# Side-chain changes in a minibinder against MerR

The target was the regulatory protein MerR from Cyanophyceae.

Target sequence: MFKIGDFFKLSRVSIKALHLYDRMGLLKPIQVDQFTSYRYYCASQLPRLNRILALKDLGFSLLKFNS

Starting binder sequence: NSEDDTEEEDERVGREVPHLYRVAERYLEPLASTAKGFRDGNVSIASLARMVRSVYRAIAEAASEEIAQDLIAGVLVAELGDDAPSIMRQIQAQ

In silico complex, binder last:
Amino acid sequence: MFKIGDFFKLSRVSIKALHLYDRMGLLKPIQVDQFTSYRYYCASQLPRLNRILALKDLGFSLLKFNS
Amino acid sequence: NSEDDTEEEDERVGREVPHLYRVAERYLEPLASTAKGFRDGNVSIASLARMVRSVYRAIAEAASEEIAQDLIAGVLVAELGDDAPSIMRQIQAQ
């Protein structure tokens, strides 16, 4: 079980994106601590984030929309 | 102090999320719908590429390029699955 900060280090997906994934239902934390508001994730969620990271590495440096 | 900085950023983002949710709902839900339409054969690759570029610009202006990249990648992986990398290459060719 990982805090969002540890999960961010493993996945390299921004903390803001992880919050929005939660809101959109794309990737939900397994637990949110009532007192700290920390989000926790599990290792079984890493394959989805690794696919997201691979897509970012492949594509977005090439999507610059100005010349 | 780096771990405390990360946890503090998480707490700060939690307070800002209602604003970011409005931005994401306005732009990411149309992107998800368009990606699903492309997968179903109802939307052209050119239309999907226009949507991706439009959403990227809007989110980059509202937040940052890194956030736009993260959010678009998340939606495309969710809707297109294993096909997402090849479809991204097609989008880039548009």
């Amino acid at each position: 079980m990982f805090k969002i900060g540890d999960f961010f280090k493993l996945s390299r997906v921004s903390i803001k994106a992880l919050h929005l994934y939660d809101r959109m239902g794309l990737l939900k934390p397994i637990q949110v601590d009532q007192f700290t508001s920390y989000r926790y994730y599990c290792a079984s969620q890493l394959p989805r984030l690794n696919r997201i990271l691979a897509l970012k590495d492949l594509g977005f440096s090439l999507l610059k929309f100005n010349s | 102090n780096s771990e405390d900085d990360t946890e503090e950023e998480d707490e700060r983002v939690g307070r800002e999320v209602p604003h970011l949710y409005r931005v994401a709902e306005r732009y990411l839900e149309p992107l998800a719908s368009t990606a699903k339409g492309f997968r179903d054969g109802n939307v052209s690759i050119a239309s999907l590429a226009r949507m991706v570029r439009s959403v990227y610009r809007a989110i980059a202006e509202a937040a940052s390029e890194e956030i736009a990249q993260d959010l678009i990648a998340g939606v495309l992986v969710a809707e297109l699955g294993d096909d997402a990398p090849s479809i991204m290459r097609q989008i880039q060719a548009q």

All structures and binding effects described here were predicted by computation, not measured.

## Binder helices 1, 2 and 4

The T6P+I67D design was predicted to bind more weakly than the starting sequence, which served as the initial reference. Neither could be placed reliably on the target, so contacts did not explain the result. Proline may have disturbed binder helix 1, or the loss of a hydrophobic side chain may have hurt helix 4.

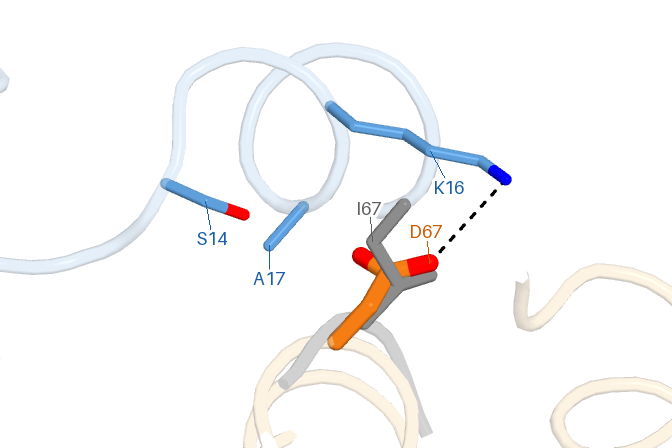
The I67D change near target Ser14, Lys16 and Ala17, with the old side chain in gray, the new one in orange and target residues in blue. The close-ups each come from a single predicted structure, whose polar contacts are dashed; the text goes by what most predictions agree on, which may be fewer bonds.

With Y21D, predicted affinity stayed about level. The new Asp21 in binder helix 2 formed a salt bridge with target Arg23, whereas the tyrosine had no dependable placement to compare. The charge pair brought no clear net benefit, and the change was not kept.

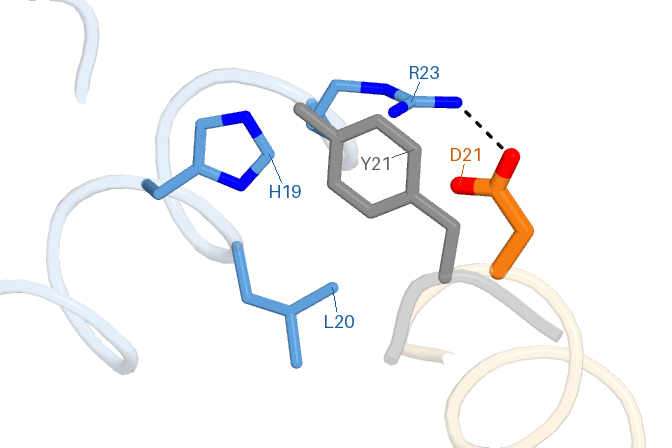
The Y21D change with target His19, Leu20 and Arg23.

In terms of modelled binding, G74D made the binder inferior to the reference. Its position on the target was uncertain before and after, leaving the cause open. A charged side chain may have been hard to accommodate where helix 4 had only glycine.

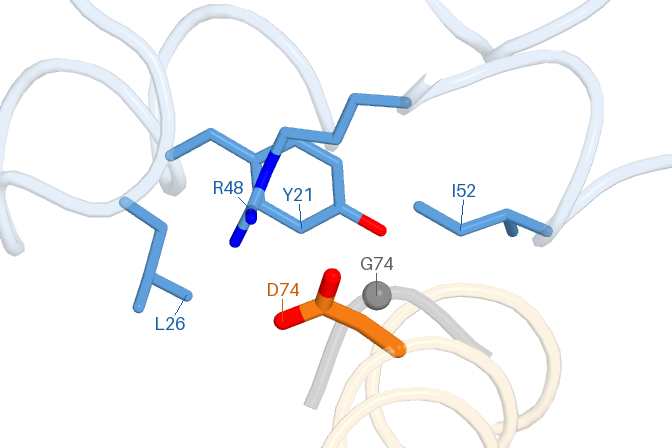
The G74D change with target Tyr21, Leu26, Arg48 and Ile52.

Next came E16D, which left predicted binding essentially alone. It shortened a side chain in binder helix 1 while preserving the negative charge. No trustworthy complex emerged with either residue, and the starting sequence remained the reference.

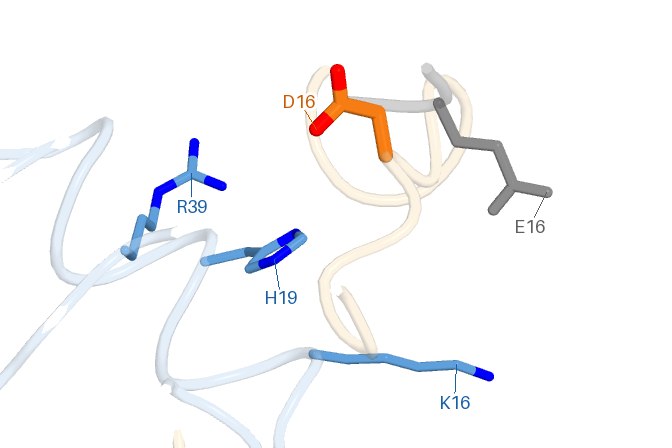
The E16D change with target Lys16, His19 and Arg39.

## The surface around target His19 and Arg39

Against the reference, the D10Y design was predicted to bind far more tightly. With aspartate at this helix 1 position, the binder had no well-defined binding mode. Binder Tyr10, in contrast, lay against target Ile4, Ile15, His19 and Arg39 and made a backbone hydrogen bond to His19. The ring probably supplied a broad surface for the two isoleucines and the flat histidine and arginine groups, which a small carboxylate could not do. This design became the reference.

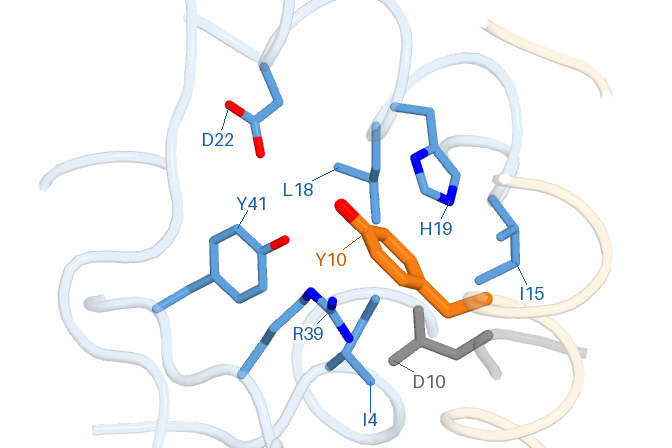
The D10Y change with target Ile4, Ile15, Leu18, His19, Asp22, Arg39 and Tyr41.

As a result of D4F+A58G, computed affinity fell sharply. Binder Asp4 in helix 1 had hydrogen-bonded to target Tyr38, which Phe4 only grazed. Binder position 58 had no persistent target contact as either residue, although glycine could have loosened helix 3. The lost hydrogen bond and the added flexibility were both plausible causes, and neither change was kept.

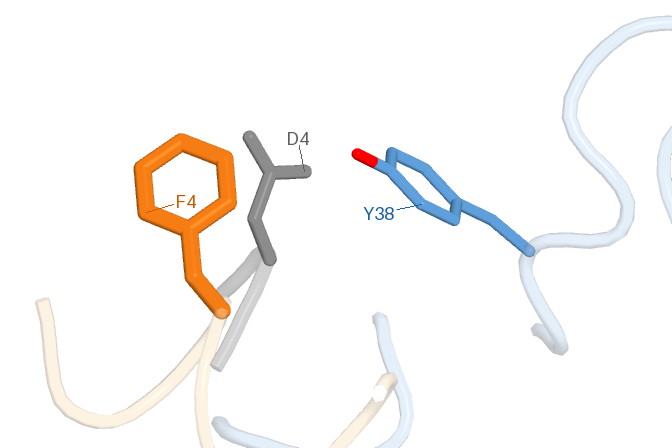
The D4F change with target Tyr38.

For binding to MerR, E11D+G81D was expected to leave the binder far behind the reference. Binder Glu11 in helix 1 had formed a salt bridge with target Arg39, apparently beyond the reach of the shorter Asp11. In a binder loop, Asp81 gained a salt bridge with target Arg51, which Gly81 had scarcely contacted. Trading one charge pair for another thus did not preserve predicted binding, though either change could have been responsible.

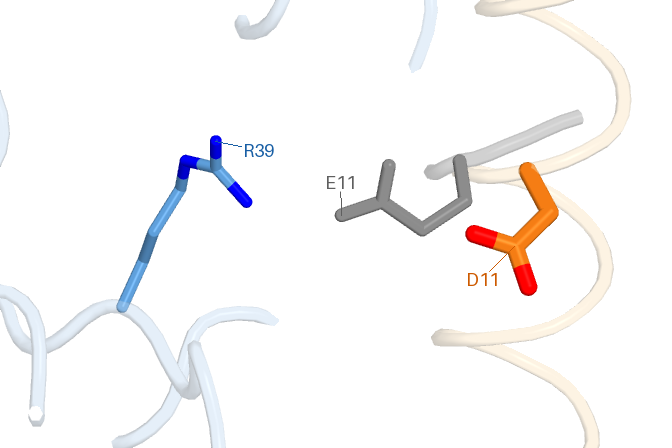
The E11D change with target Arg39.

## Contacts near target Lys16 and from Arg51 to Leu62

The next change, L20E, greatly worsened predicted binding. Leu20 in binder helix 2 had rested against target Lys16, whereas Glu20 found no lasting partner despite its complementary charge. Binder Tyr21 took up contact with that lysine, and binder Glu3 lost its contacts with target Lys3 and Gly5. With the neighbors it had in this design, the glutamate seemingly gave up packing without gaining a salt bridge of its own.

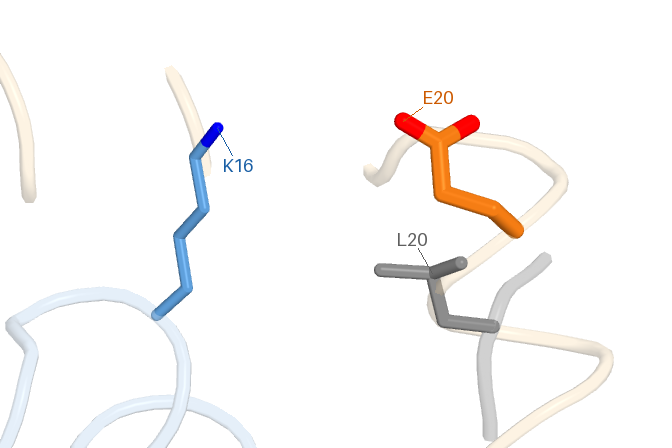
The L20E change with target Lys16.

Compared with the reference, the D4E+A73Y design was modelled as a much weaker binder. Binder Glu4 kept the charge of Asp4 but lost its hydrogen bond to target Tyr38. In binder helix 4, Ala73 had contacted target Lys56, while Tyr73 also reached Leu55 and Leu62 and hydrogen-bonded to the Gly59 backbone. The loss of the Tyr38 bond echoed D4F+A58G and suggested a role for Asp4, although the bulk of Tyr73 could also have been costly.

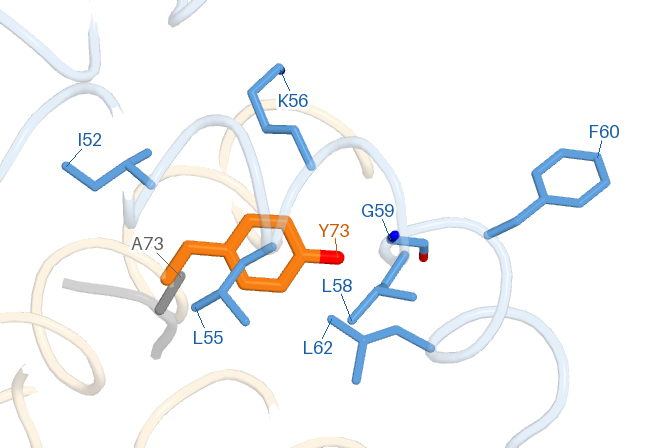
The A73Y change with target Ile52, Leu55, Lys56, Leu58, Gly59, Phe60 and Leu62.

Following G14L+R89M, predicted affinity dropped steeply. Gly14 in binder helix 1 had made a backbone hydrogen bond to target His19, but Leu14 made only marginal contact there. In binder helix 5, Met89 lay against target Leu58 as Arg89 had. The contacts pointed toward position 14, but this design alone could not separate the two changes.

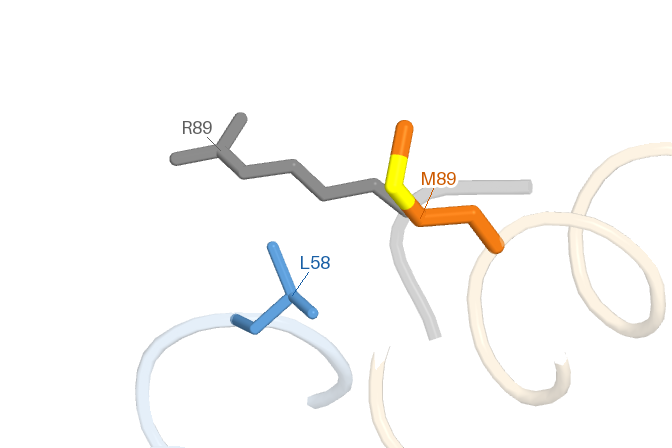
The R89M change with target Leu58.

In computed binding, D82S made the binder markedly inferior to the reference. Asp82, in the loop before binder helix 5, had formed a salt bridge with target Arg51, and the neutral Ser82 hardly met that residue. Distant contacts also disappeared, including binder Val13 with target Ile15. The charge pair may therefore have helped to seat the whole binder, and Asp82 was retained.

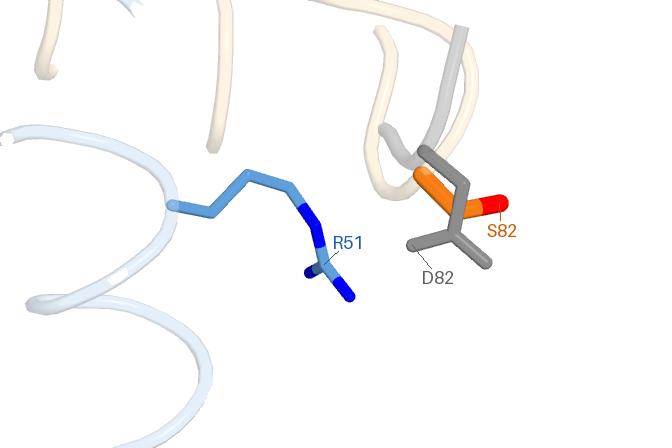
The D82S change with target Arg51.

## Binder helix 1 and the turn into helix 2

Next came E7D+P18A, which strongly impaired modelled binding. In binder helix 1, Asp7 preserved the salt bridge with target Arg39 and the packing against Tyr38, but lacked the Ile4 contact and the hydrogen bond to the Arg39 backbone that Glu7 had made. At the start of binder helix 2, Pro18 had leaned on target Arg23, while Ala18 made no sustained contact. Shorter reach, the loss of the rigid proline ring, or both could have accounted for the result.

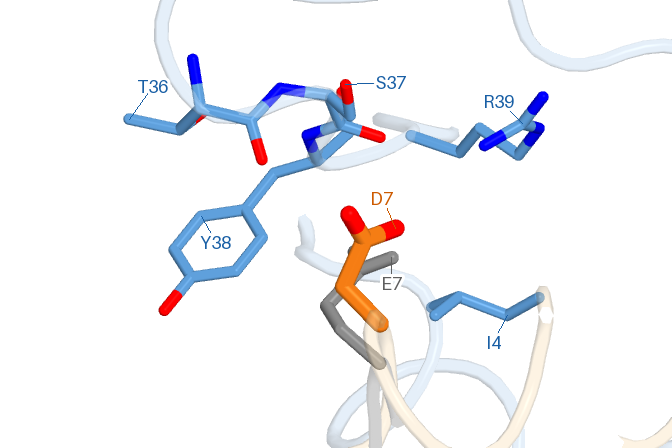
The E7D change with target Ile4, Thr36, Ser37, Tyr38 and Arg39.

The design with G14L alone was predicted to bind far more weakly than the reference. The backbone hydrogen bond from binder position 14 to target His19 again gave way to a glancing contact, and binder Asp4 lost its bond to target Tyr38. G14L was thus sufficient for a large loss without R89M. Glycine probably allowed helix 1 a close approach that leucine obstructed.

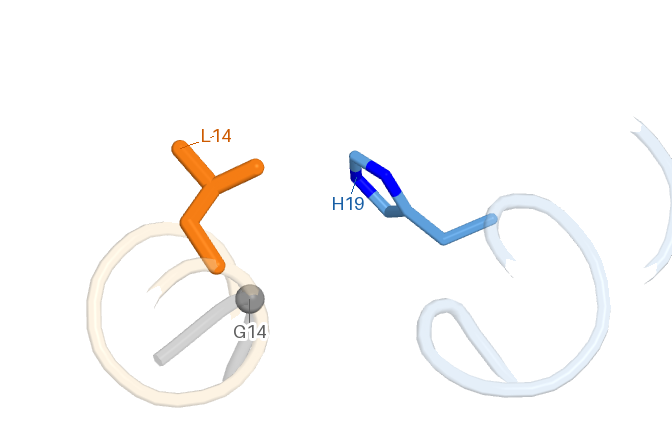
The G14L change with target His19, the old binder being superimposed on the new pose.

As a result of V17H+L20E, predicted affinity increased. In the binder loop before helix 2, Val17 had contacted target His19, whereas His17 lay against target Lys16. Binder Glu20 now formed a salt bridge with that lysine, replacing the packing of Leu20. Binder Tyr10 gained a hydrogen bond to target Asp22, and binder Tyr21 gained one to the Lys16 backbone, while some packing was lost, including binder Pro18 against target Arg23.

Because L20E alone had been strongly unfavorable, His17 may have helped to align the lysine and the glutamate. V17H was not examined separately, so its independent effect remained unknown. Both changes joined D10Y in the new reference.

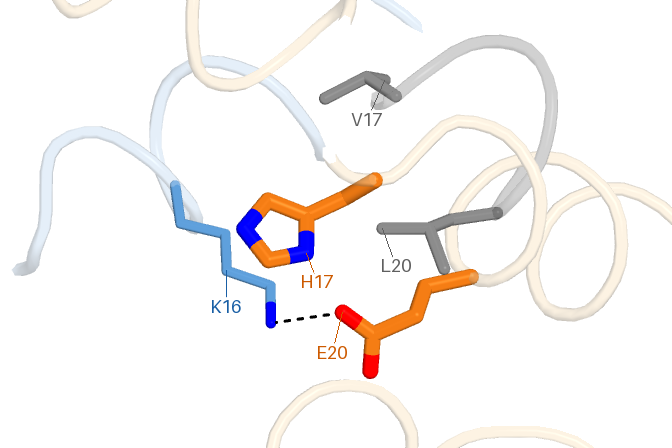
The V17H+L20E changes with target Lys16, the old binder being superimposed on the new pose.

## The patches around target Ile4 and Leu26

In terms of expected binding, D5L+G74A made the binder far poorer than the reference. In binder helix 1, Asp5 had no stable target contact, and Leu5 reached target Ile4. In helix 4, Gly74 had skimmed target Tyr21, Leu26 and Ile52, and Ala74 pressed against the first two. Meanwhile, binder Thr6 lost contact with target Ile4, and binder Asp4 lost its bond to target Tyr38. Either new side chain may have displaced the binder, and limited room at position 74 would also fit the G74D result.

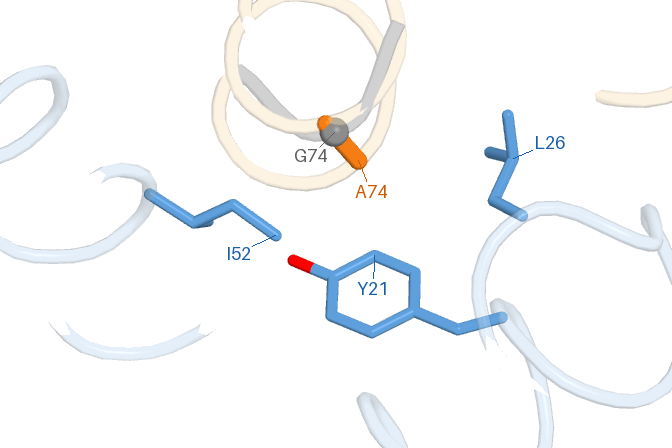
The G74A change with target Tyr21, Leu26 and Ile52.

The T6W+L76F pair left predicted binding about where it was. In binder helix 1, Thr6 had contacted target Ile4, Gly5 and Ile15, and Trp6 kept the latter two while exchanging Ile4 for Phe8 and Lys9. In binder helix 4, Phe76 sat against target Leu55 as Leu76 had. The larger rings appeared to be accommodated without net benefit, although opposing effects could have cancelled. Neither was carried forward.

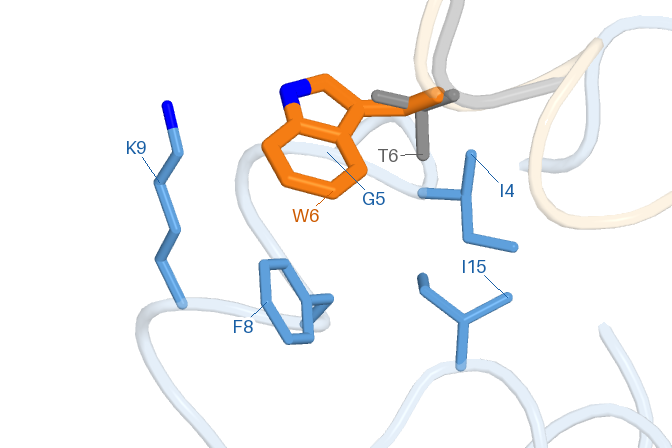
The T6W change with target Ile4, Gly5, Phe8, Lys9 and Ile15.

## The whole interface

The best design overall carried D10Y+V17H+L20E. It was predicted to bind far better than the starting sequence, through a confidently modelled interface.

Final binder sequence: NSEDDTEEEYERVGREHPHEYRVAERYLEPLASTAKGFRDGNVSIASLARMVRSVYRAIAEAASEEIAQDLIAGVLVAELGDDAPSIMRQIQAQ

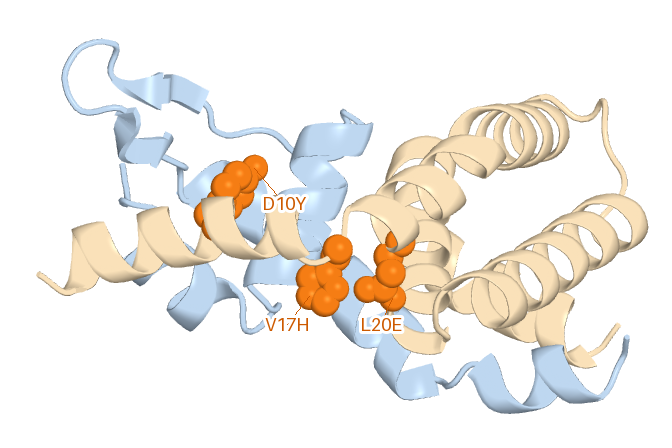
The final complex, with the target in pale blue, the binder in pale orange and the side chains that differ from the start as orange spheres.

Above all, the predictions favored tyrosine at binder position 10, with its ring against target Ile4, Ile15, His19 and Arg39 and a hydrogen bond to Asp22. They also favored binder His17 together with Glu20 at target Lys16, and the acidic binder Asp82 opposite target Arg51. Paired changes suggested, less directly, that helix 1 needed acids of the proper length: Asp4 for target Tyr38, and Glu7 and Glu11 for target Arg39. In the final model, hydrophobic binder residues including Ile72, Leu76, Val77 and Met88 covered the patch around target Leu55 and Phe60, although their individual contributions were not tested.

The predictions argued against a bulky replacement for binder Gly14, against Glu20 with valine still at position 17, and more tentatively against any side chain at Gly74. Neither conserving a charge nor adding contacts guaranteed a benefit. The favored binder combined an aromatic anchor, acidic side chains placed to reach their partners, and glycine where its helices came close to MerR.